An exposed β-strand edge beside a helix poses two chemical problems: a binder must satisfy the strand's backbone hydrogen bonds while fitting around the helix's mix of nonpolar and charged side chains. Here that site belongs to a DUF3298 and DUF4163 domain-containing protein from an unclassified Paenibacillus. All structures and binding outcomes below are computed predictions, not laboratory measurements.

Target sequence: MTDKLNKTFKLHAVKAARLDKEEKQSNKAYFYTTMASVKYNAKEKLSVVYEDHVYTGGAHGMDATTSYNYDLRTGEELKLSEYVKDDIQMEKVERSISNSLLAMYNAGVSIFEENIYDFQLDQTSEFFLYDKGIVIRFYPYEVAPYAKGFVDIKVPYTKFNQ

Starting 64-residue minibinder: GRITVDLGDHTIRNPYDPATNTVTVTIEIAGKTYTRVIDADDYADELLAFLDSIPEFDVKIKKN

This is the structural model for those sequences.
Amino acid sequence: MTDKLNKTFKLHAVKAARLDKEEKQSNKAYFYTTMASVKYNAKEKLSVVYEDHVYTGGAHGMDATTSYNYDLRTGEELKLSEYVKDDIQMEKVERSISNSLLAMYNAGVSIFEENIYDFQLDQTSEFFLYDKGIVIRFYPYEVAPYAKGFVDIKVPYTKFNQ
Amino acid sequence: GRITVDLGDHTIRNPYDPATNTVTVTIEIAGKTYTRVIDADDYADELLAFLDSIPEFDVKIKKN
């Protein structure tokens, strides 16, 4: 298991910081930043979240996020479908997210009003674990302006496991 | 739980200098900073070797 995790995280760093062939050929100065955060490391589960930022010109860079969620007892990747098991639970997660976005919007956070009840959520959505549930991560521009960056919405298990 | 990993938050910055065709890799982990200048043409292999040389980047299993 440790070999698998080491390979995964080291190769992520290599891949995320890797120069594209076309970018190397451009002969332009640019930079990559990779940030890894250990979001959850308890109850034999691990969530490590990478944020990758590439700047090659223009007003803003390009951003990517990758979440690695593992069961430390088996070494297997935890998928969102193991937590949000059917369409009924997914609808409850969606409602919980909308309530959080609305509360943020009403509190003056720069949330796009049109996305409070209209955002992308499915089994491929970025997620990671916290002590009381899952966190759904939205990309810049998905529910807020680019300056806000990634938007993390906590969804407690009590909102969908009942 | 009884099983955790010994891995911390980290940052990798990789500015590319086209005048020298090099990437200066700076890694911040566990309160330490590691830096290496890498030839851009050998980037993937040299970065992996650099990461392998950093003890704090080596994931370890902890039992509680």
């Amino acid at each position: 298991m440790t070999d698998k995790l080491n390979k995964t995280f080291k190769l992520h760093a290599v891949k995320a910081a890797r120069l594209d062939k076309e970018e190397k050929q451009s002969n332009k100065a640019y930079f990559y930043t990779t940030m890894a955060s250990v979001k959850y490391n308890a109850k034999e589960k691990l969530s490590v979240v990478y944020e990758d930022h590439v700047y090659t010109g223009g007003a803003h860079g390009m951003d990517a996020t990758t979440s690695y969620n593992y069961d430390l007892r088996t070494g297997e990747e935890l998928k969102l479908s193991e937590y949000v098991k059917d369409d009924i639970q997914m609808e409850k997660v969606e409602r919980s997210i909308s309530n959080s976005l609305l509360a943020m919007y009403n509190a003056g956070v720069s949330i796009f009003e049109e996305n409070i009840y209209d955002f992308q959520l499915d089994q491929t959505s970025e997620f990671f674990l916290y002590d009381k549930g899952i966190v759904i991560r939205f990309y810049p521009y998905e529910v807020a302006p680019y300056a806000k960056g990634f938007v993390d919405i906590k969804v407690p298990y009590t909102k969908f496991n009942q | 739980g009884r099983i955790t990993v010994d891995l911390g938050d980290h940052t990798i910055r990789n500015p590319y200098d086209p005048a020298t065709n090099t990437v200066t890799v700076t890694i911040e982990i566990a309160g330490k900073t590691y830096t290496r200048v890498i030839d851009a043409d050998d980037y993937a292999d040299e970065l992996l070797a650099f990461l392998d040389s950093i003890p704090e980047f080596d994931v370890k299993i902890k039992k509680n």

The binder's first strand pairs with target residues Y30 to A36, and its helix lies against target K10, V14 and A17.

Q: Binder R2, in the opening loop, grazes target E44, and R13, on the first strand, grazes target Y32 and T33. What is the verdict on R2A with R13M: tighter, looser or the same?

A: The same, by prediction, so the starting design remains the running best. A2 still only brushes target E44. M13 rests on target F31, but binder T11 loses target M35, perhaps offsetting that gain.

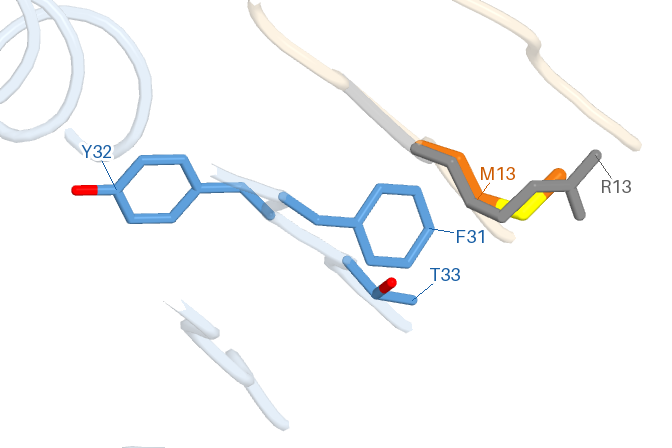
R13M beside target F31, Y32 and T33, with the old side chain gray, the new one orange and target residues blue. Each close-up shows one of several predicted models, with close polar atoms joined by dashes; only those that persist from model to model count as bonds in the text.

Q: Binder P15, on the first strand, makes faint contact with target Y30 and F31. Is P15F likely to harm binding?

A: No, it is predicted to help, and P15F joins the running best. F15 lies against target A29 and F31, while binder L47 gains target A13. The ring probably buries a nonpolar patch that proline hardly reaches, and phenylalanine also suits a strand better.

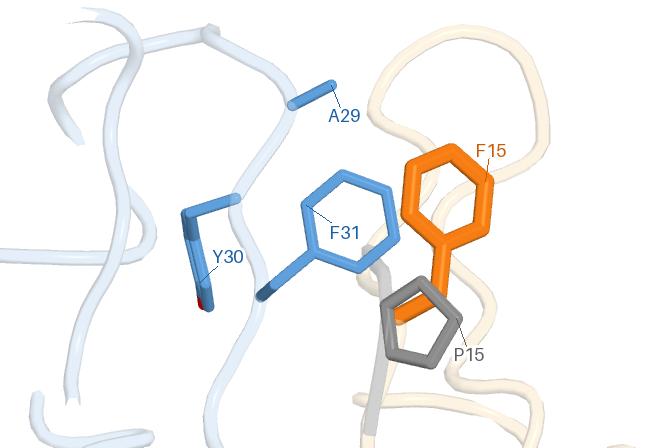
P15F with target A29, Y30 and F31.

Q: In the binder's loops, I3 touches target E44 and L72, and P18 touches target N27, K28 and A29. Imagine a design differing from the running best only by I3T and P18G. How would its affinity compare?

A: Predicted affinity is comparable, and neither mutation is kept. T3 retains target L72 and makes a backbone hydrogen bond to target E44, while G18 bonds to the backbone of target K28. These bonds may compensate for the lost packing.

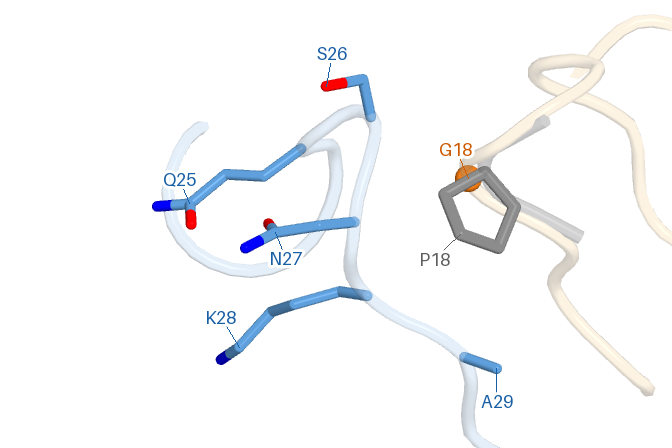
P18G with target Q25, S26, N27, K28 and A29.

Q: Binder loop residue D9 touches target S37 and hydrogen-bonds to the backbone of target V38. D41, in another loop, forms a salt bridge with target K24. Does D9E with D41S outperform the running best?

A: No, they are predicted to perform alike, and both mutations are dropped. The longer E9 keeps both contacts and adds packing against target V38, while S41 has no stable partner. The salt bridge may be worth little, or the changes may cancel.

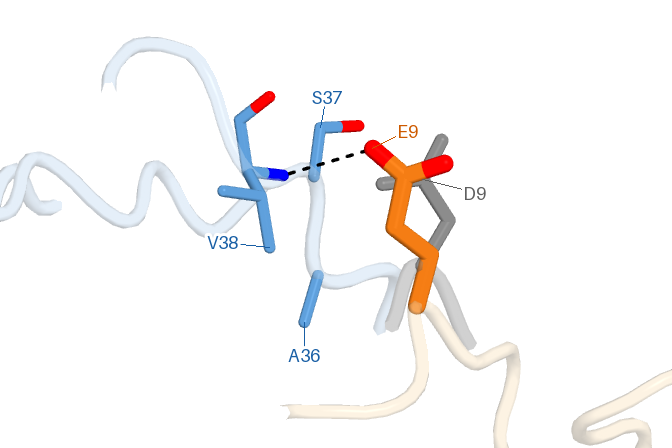
D9E with target A36, S37 and V38.

Q: Binder H10, on the first strand, pairs with and leans on target A36, while loop residue F57 rests on target K10. Quick question: does H10M with F57W improve binding?

A: No, predicted binding is worse, and neither is kept. M10 preserves the contacts with target A36 and W57 adds target F9, but binder L47 and L48 lose target A13 and K10, respectively. The larger ring may displace the binder's helix, though neither mutation is tested alone.

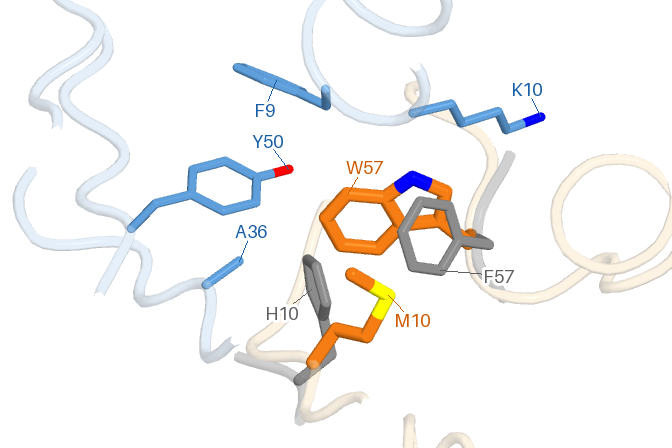
H10M and F57W with target F9, K10, A36 and Y50.

Q: Binder strand residue I12 pairs with the backbone of target T34, and loop residue P18 covers target N27 to A29. Does I12F with P18F weaken or strengthen the association?

A: It weakens the modelled association, so the running best stands. F12 keeps the pairing and presses on target A13 and T34, while binder L47 loses target A13. F18 retains only target N27. Crowding at one position, poorer fit at the other, or both could be responsible.

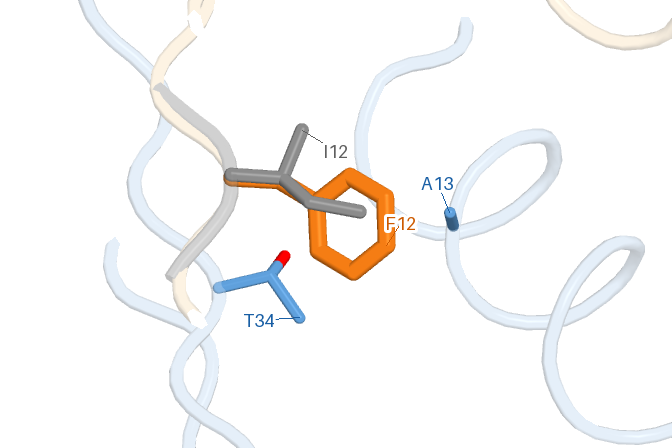
I12F with target A13 and T34.

Q: Binder strand residue R13 only skims target Y32 and T33. What is the verdict on R13S: tighter, looser or the same?

A: The same, as computed, so R13 stays. S13 touches target F31. That such a small side chain can replace arginine suggests that neither length nor charge matters much here.

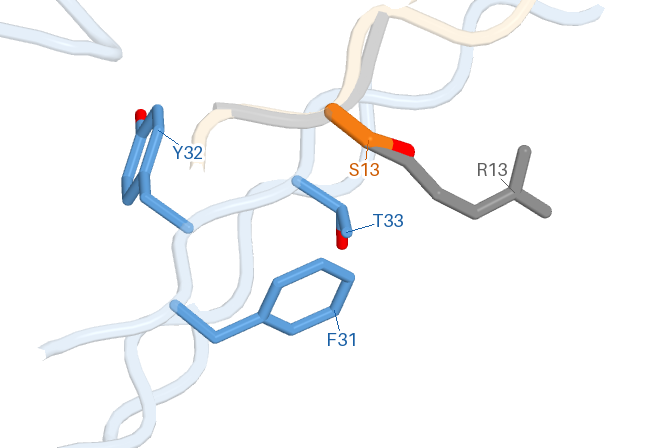
R13S with target F31, Y32 and T33.

Q: Binder loop residue A40 lies just within reach of target K24. Is A40Q likely to harm binding?

A: No, it is predicted to be neutral, and it is not adopted. Q40 merely brushes target L19 and K24, probably staying too exposed to contribute.

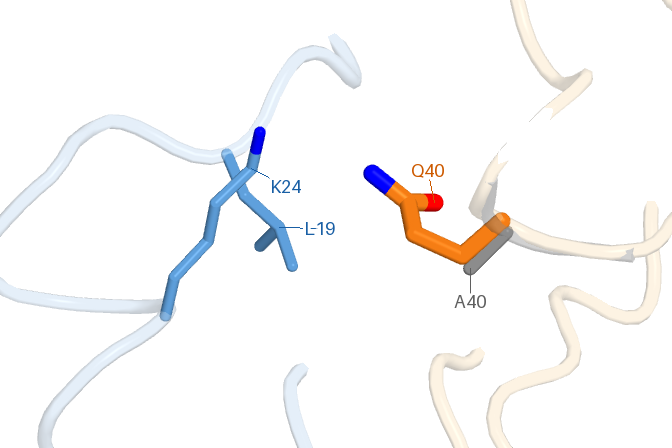
A40Q with target L19 and K24.

Q: A44, on the binder's helix, grazes target V14. Imagine changing the running best only by A44L. How would affinity compare?

A: Predicted affinity is lower, so alanine stays. L44 sits against target V14 and binder Y16 gains target L19, but binder L47 loses target A13. Leucine may act as a wedge where alanine lets the helices approach closely.

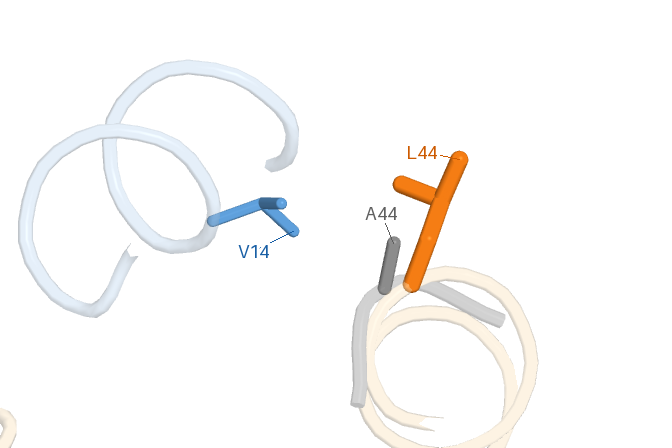
A44L with target V14.

Q: Binder R13 skims target Y32 and T33, while V23, on the second strand, hardly reaches target L19. Does R13Y with V23L outperform the running best?

A: No, their predicted binding is alike, and neither mutation is retained. Y13 settles on target T33 and L23 on target L19. These gains may be too peripheral to matter, or be offset by binder L47 losing target A13.

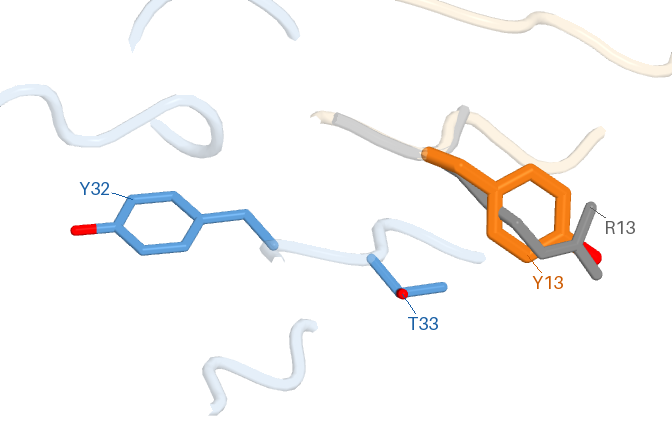
R13Y with target Y32 and T33.

Q: Binder strand residue H10 meets target A36 through backbone pairing and packing. Briefly, does H10Y improve binding?

A: No, predicted binding stays about the same, and H10 remains. Y10 keeps those contacts and adds packing and a hydrogen bond with target Y50. The new bond may do little more than replace one with water.

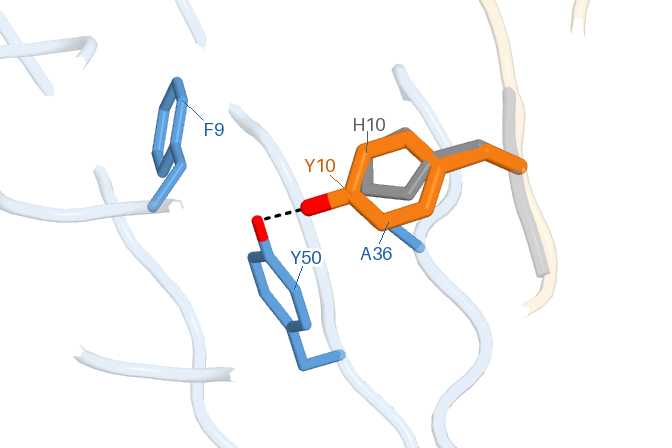
H10Y with target F9, A36 and Y50.

Q: In the binder's opening loop, L7 rests on target F9 and G8 grazes target V38. Does L7I with G8Y weaken or strengthen the association?

A: It strengthens the predicted association, and both join P15F in the running best. I7 packs against target V38 and L46 instead of F9, while Y8 still only grazes target V38. Binder H10 gains target Y50, and binder D58 trades its hydrogen bond to target N6 for a salt bridge with target K10. Branched isoleucine may fit better, or replacing glycine may stiffen the loop, but the two effects cannot be separated.

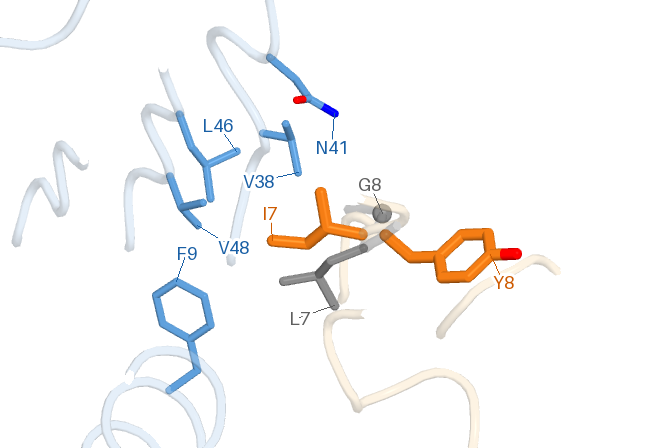
L7I and G8Y with target F9, V38, N41, L46 and V48.

Q: Binder loop residue D58 now touches target N6 and pairs its charge with target K10. What is the verdict on D58E: tighter, looser or the same?

A: The same in the prediction, so D58 stays. E58 keeps the salt bridge and hydrogen-bonds to target N6. The flexible lysine can apparently accommodate either acid.

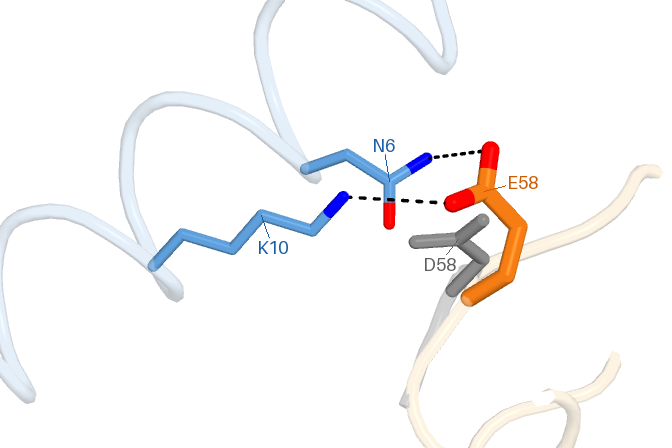
D58E with target N6 and K10.

Q: Binder strand residue N14 lies against target Y32 and hydrogen-bonds to its backbone through both main chain and side chain. Is N14F likely to harm binding?

A: No, the expected effect is neutral, and it is not kept. F14 loses the side-chain bond but preserves the pairing and packing, which probably matter more.

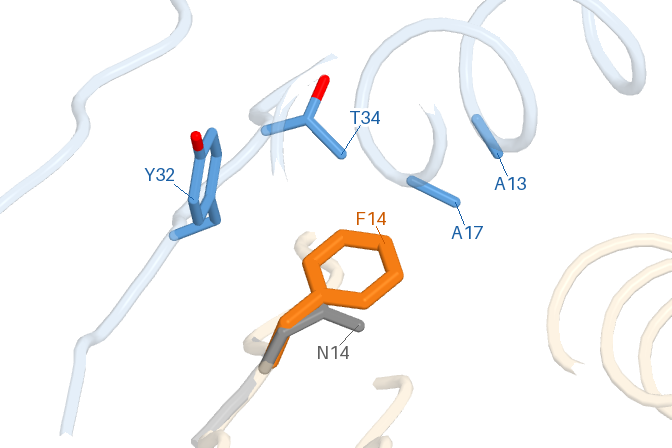
N14F with target A13, A17, Y32 and T34.

Q: Imagine instead N14L, replacing the same binder amide that bonds to target Y32. How would affinity compare with the running best?

A: Computed affinity is roughly unchanged, so N14 remains. L14 also keeps the pairing and packing with target Y32, and binder Y43 and L48 gain target V14. Again, the backbone seems more important than the side chain.

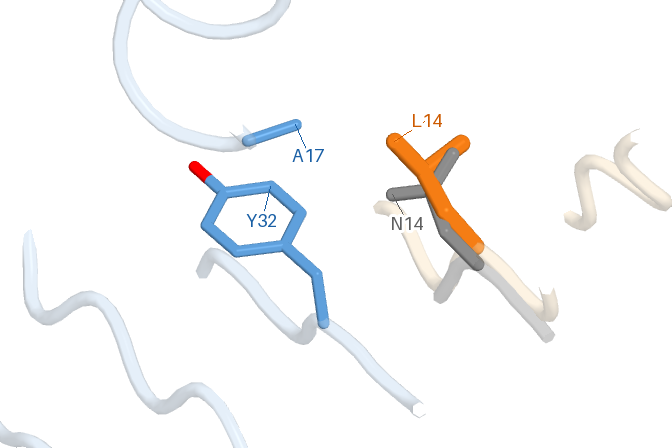
N14L with target A17 and Y32.

Q: I61, in the binder's tail, rests on target T2. Does I61E outperform the running best?

A: No, they are modelled as binding alike, and I61 stays. E61 scarcely reaches target T2, suggesting that this outlying contact contributes little.

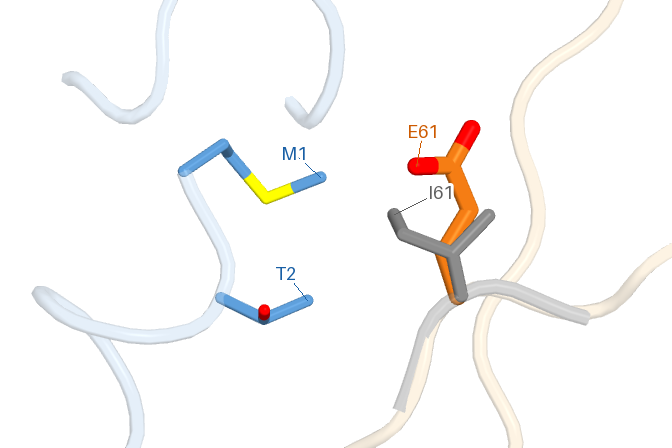
I61E with target M1 and T2.

Q: L51, on the binder's helix, lies against target K10. Quick question: does L51F improve binding?

A: No, it is predicted to bind worse and is dropped. F51 shifts onto target A13 and V14, while binder L48 loses target K10 and binder H10 loses target Y50. The ring probably disturbs the fit of the leucines around the lysine's hydrocarbon stem.

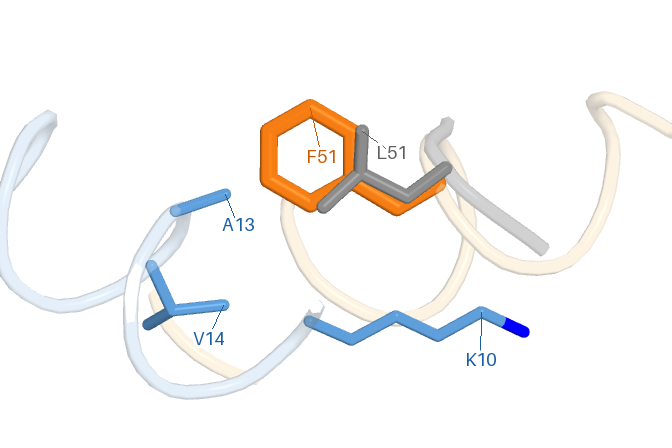
L51F with target K10, A13 and V14.

The best design overall carries L7I, G8Y and P15F. It is predicted to bind far better than the start, and its interface is modelled with confidence.

Final sequence: GRITVDIYDHTIRNFYDPATNTVTVTIEIAGKTYTRVIDADDYADELLAFLDSIPEFDVKIKKN

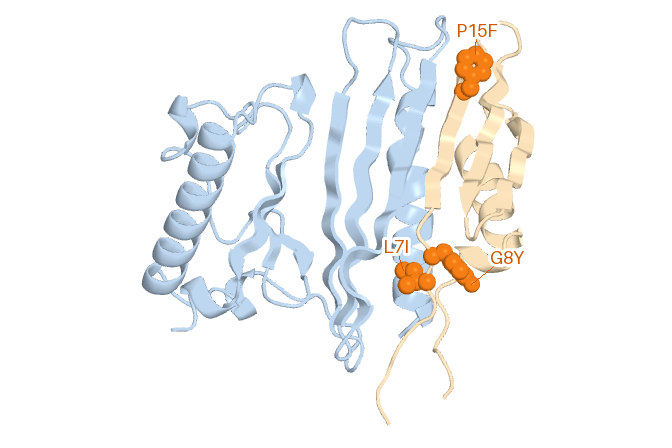
The final complex, with the target pale blue, the binder pale orange and side chains that differ from the start as orange spheres.

The predictions favor a binder strand that pairs through positions 10, 12, 14 and 16 with target A36, T34, Y32 and Y30, and places an aromatic ring at 15 over target A29 and F31. They also favor I7 together with Y8, in a loop whose nonpolar side chains cover target V38, L46 and L72. Against the target helix, the preferred binder keeps alanine at 44 and leucines at 47, 48 and 51, with F57 and acids at 52 and 58 helping to surround target K10.

Binder positions 13, 14, 40 and 61 tolerate the substitutions tried, and extra contacts alone do not ensure better predicted binding. The predictions argue against added bulk at 44 or 51 and, as pairs, against H10M with F57W and I12F with P18F.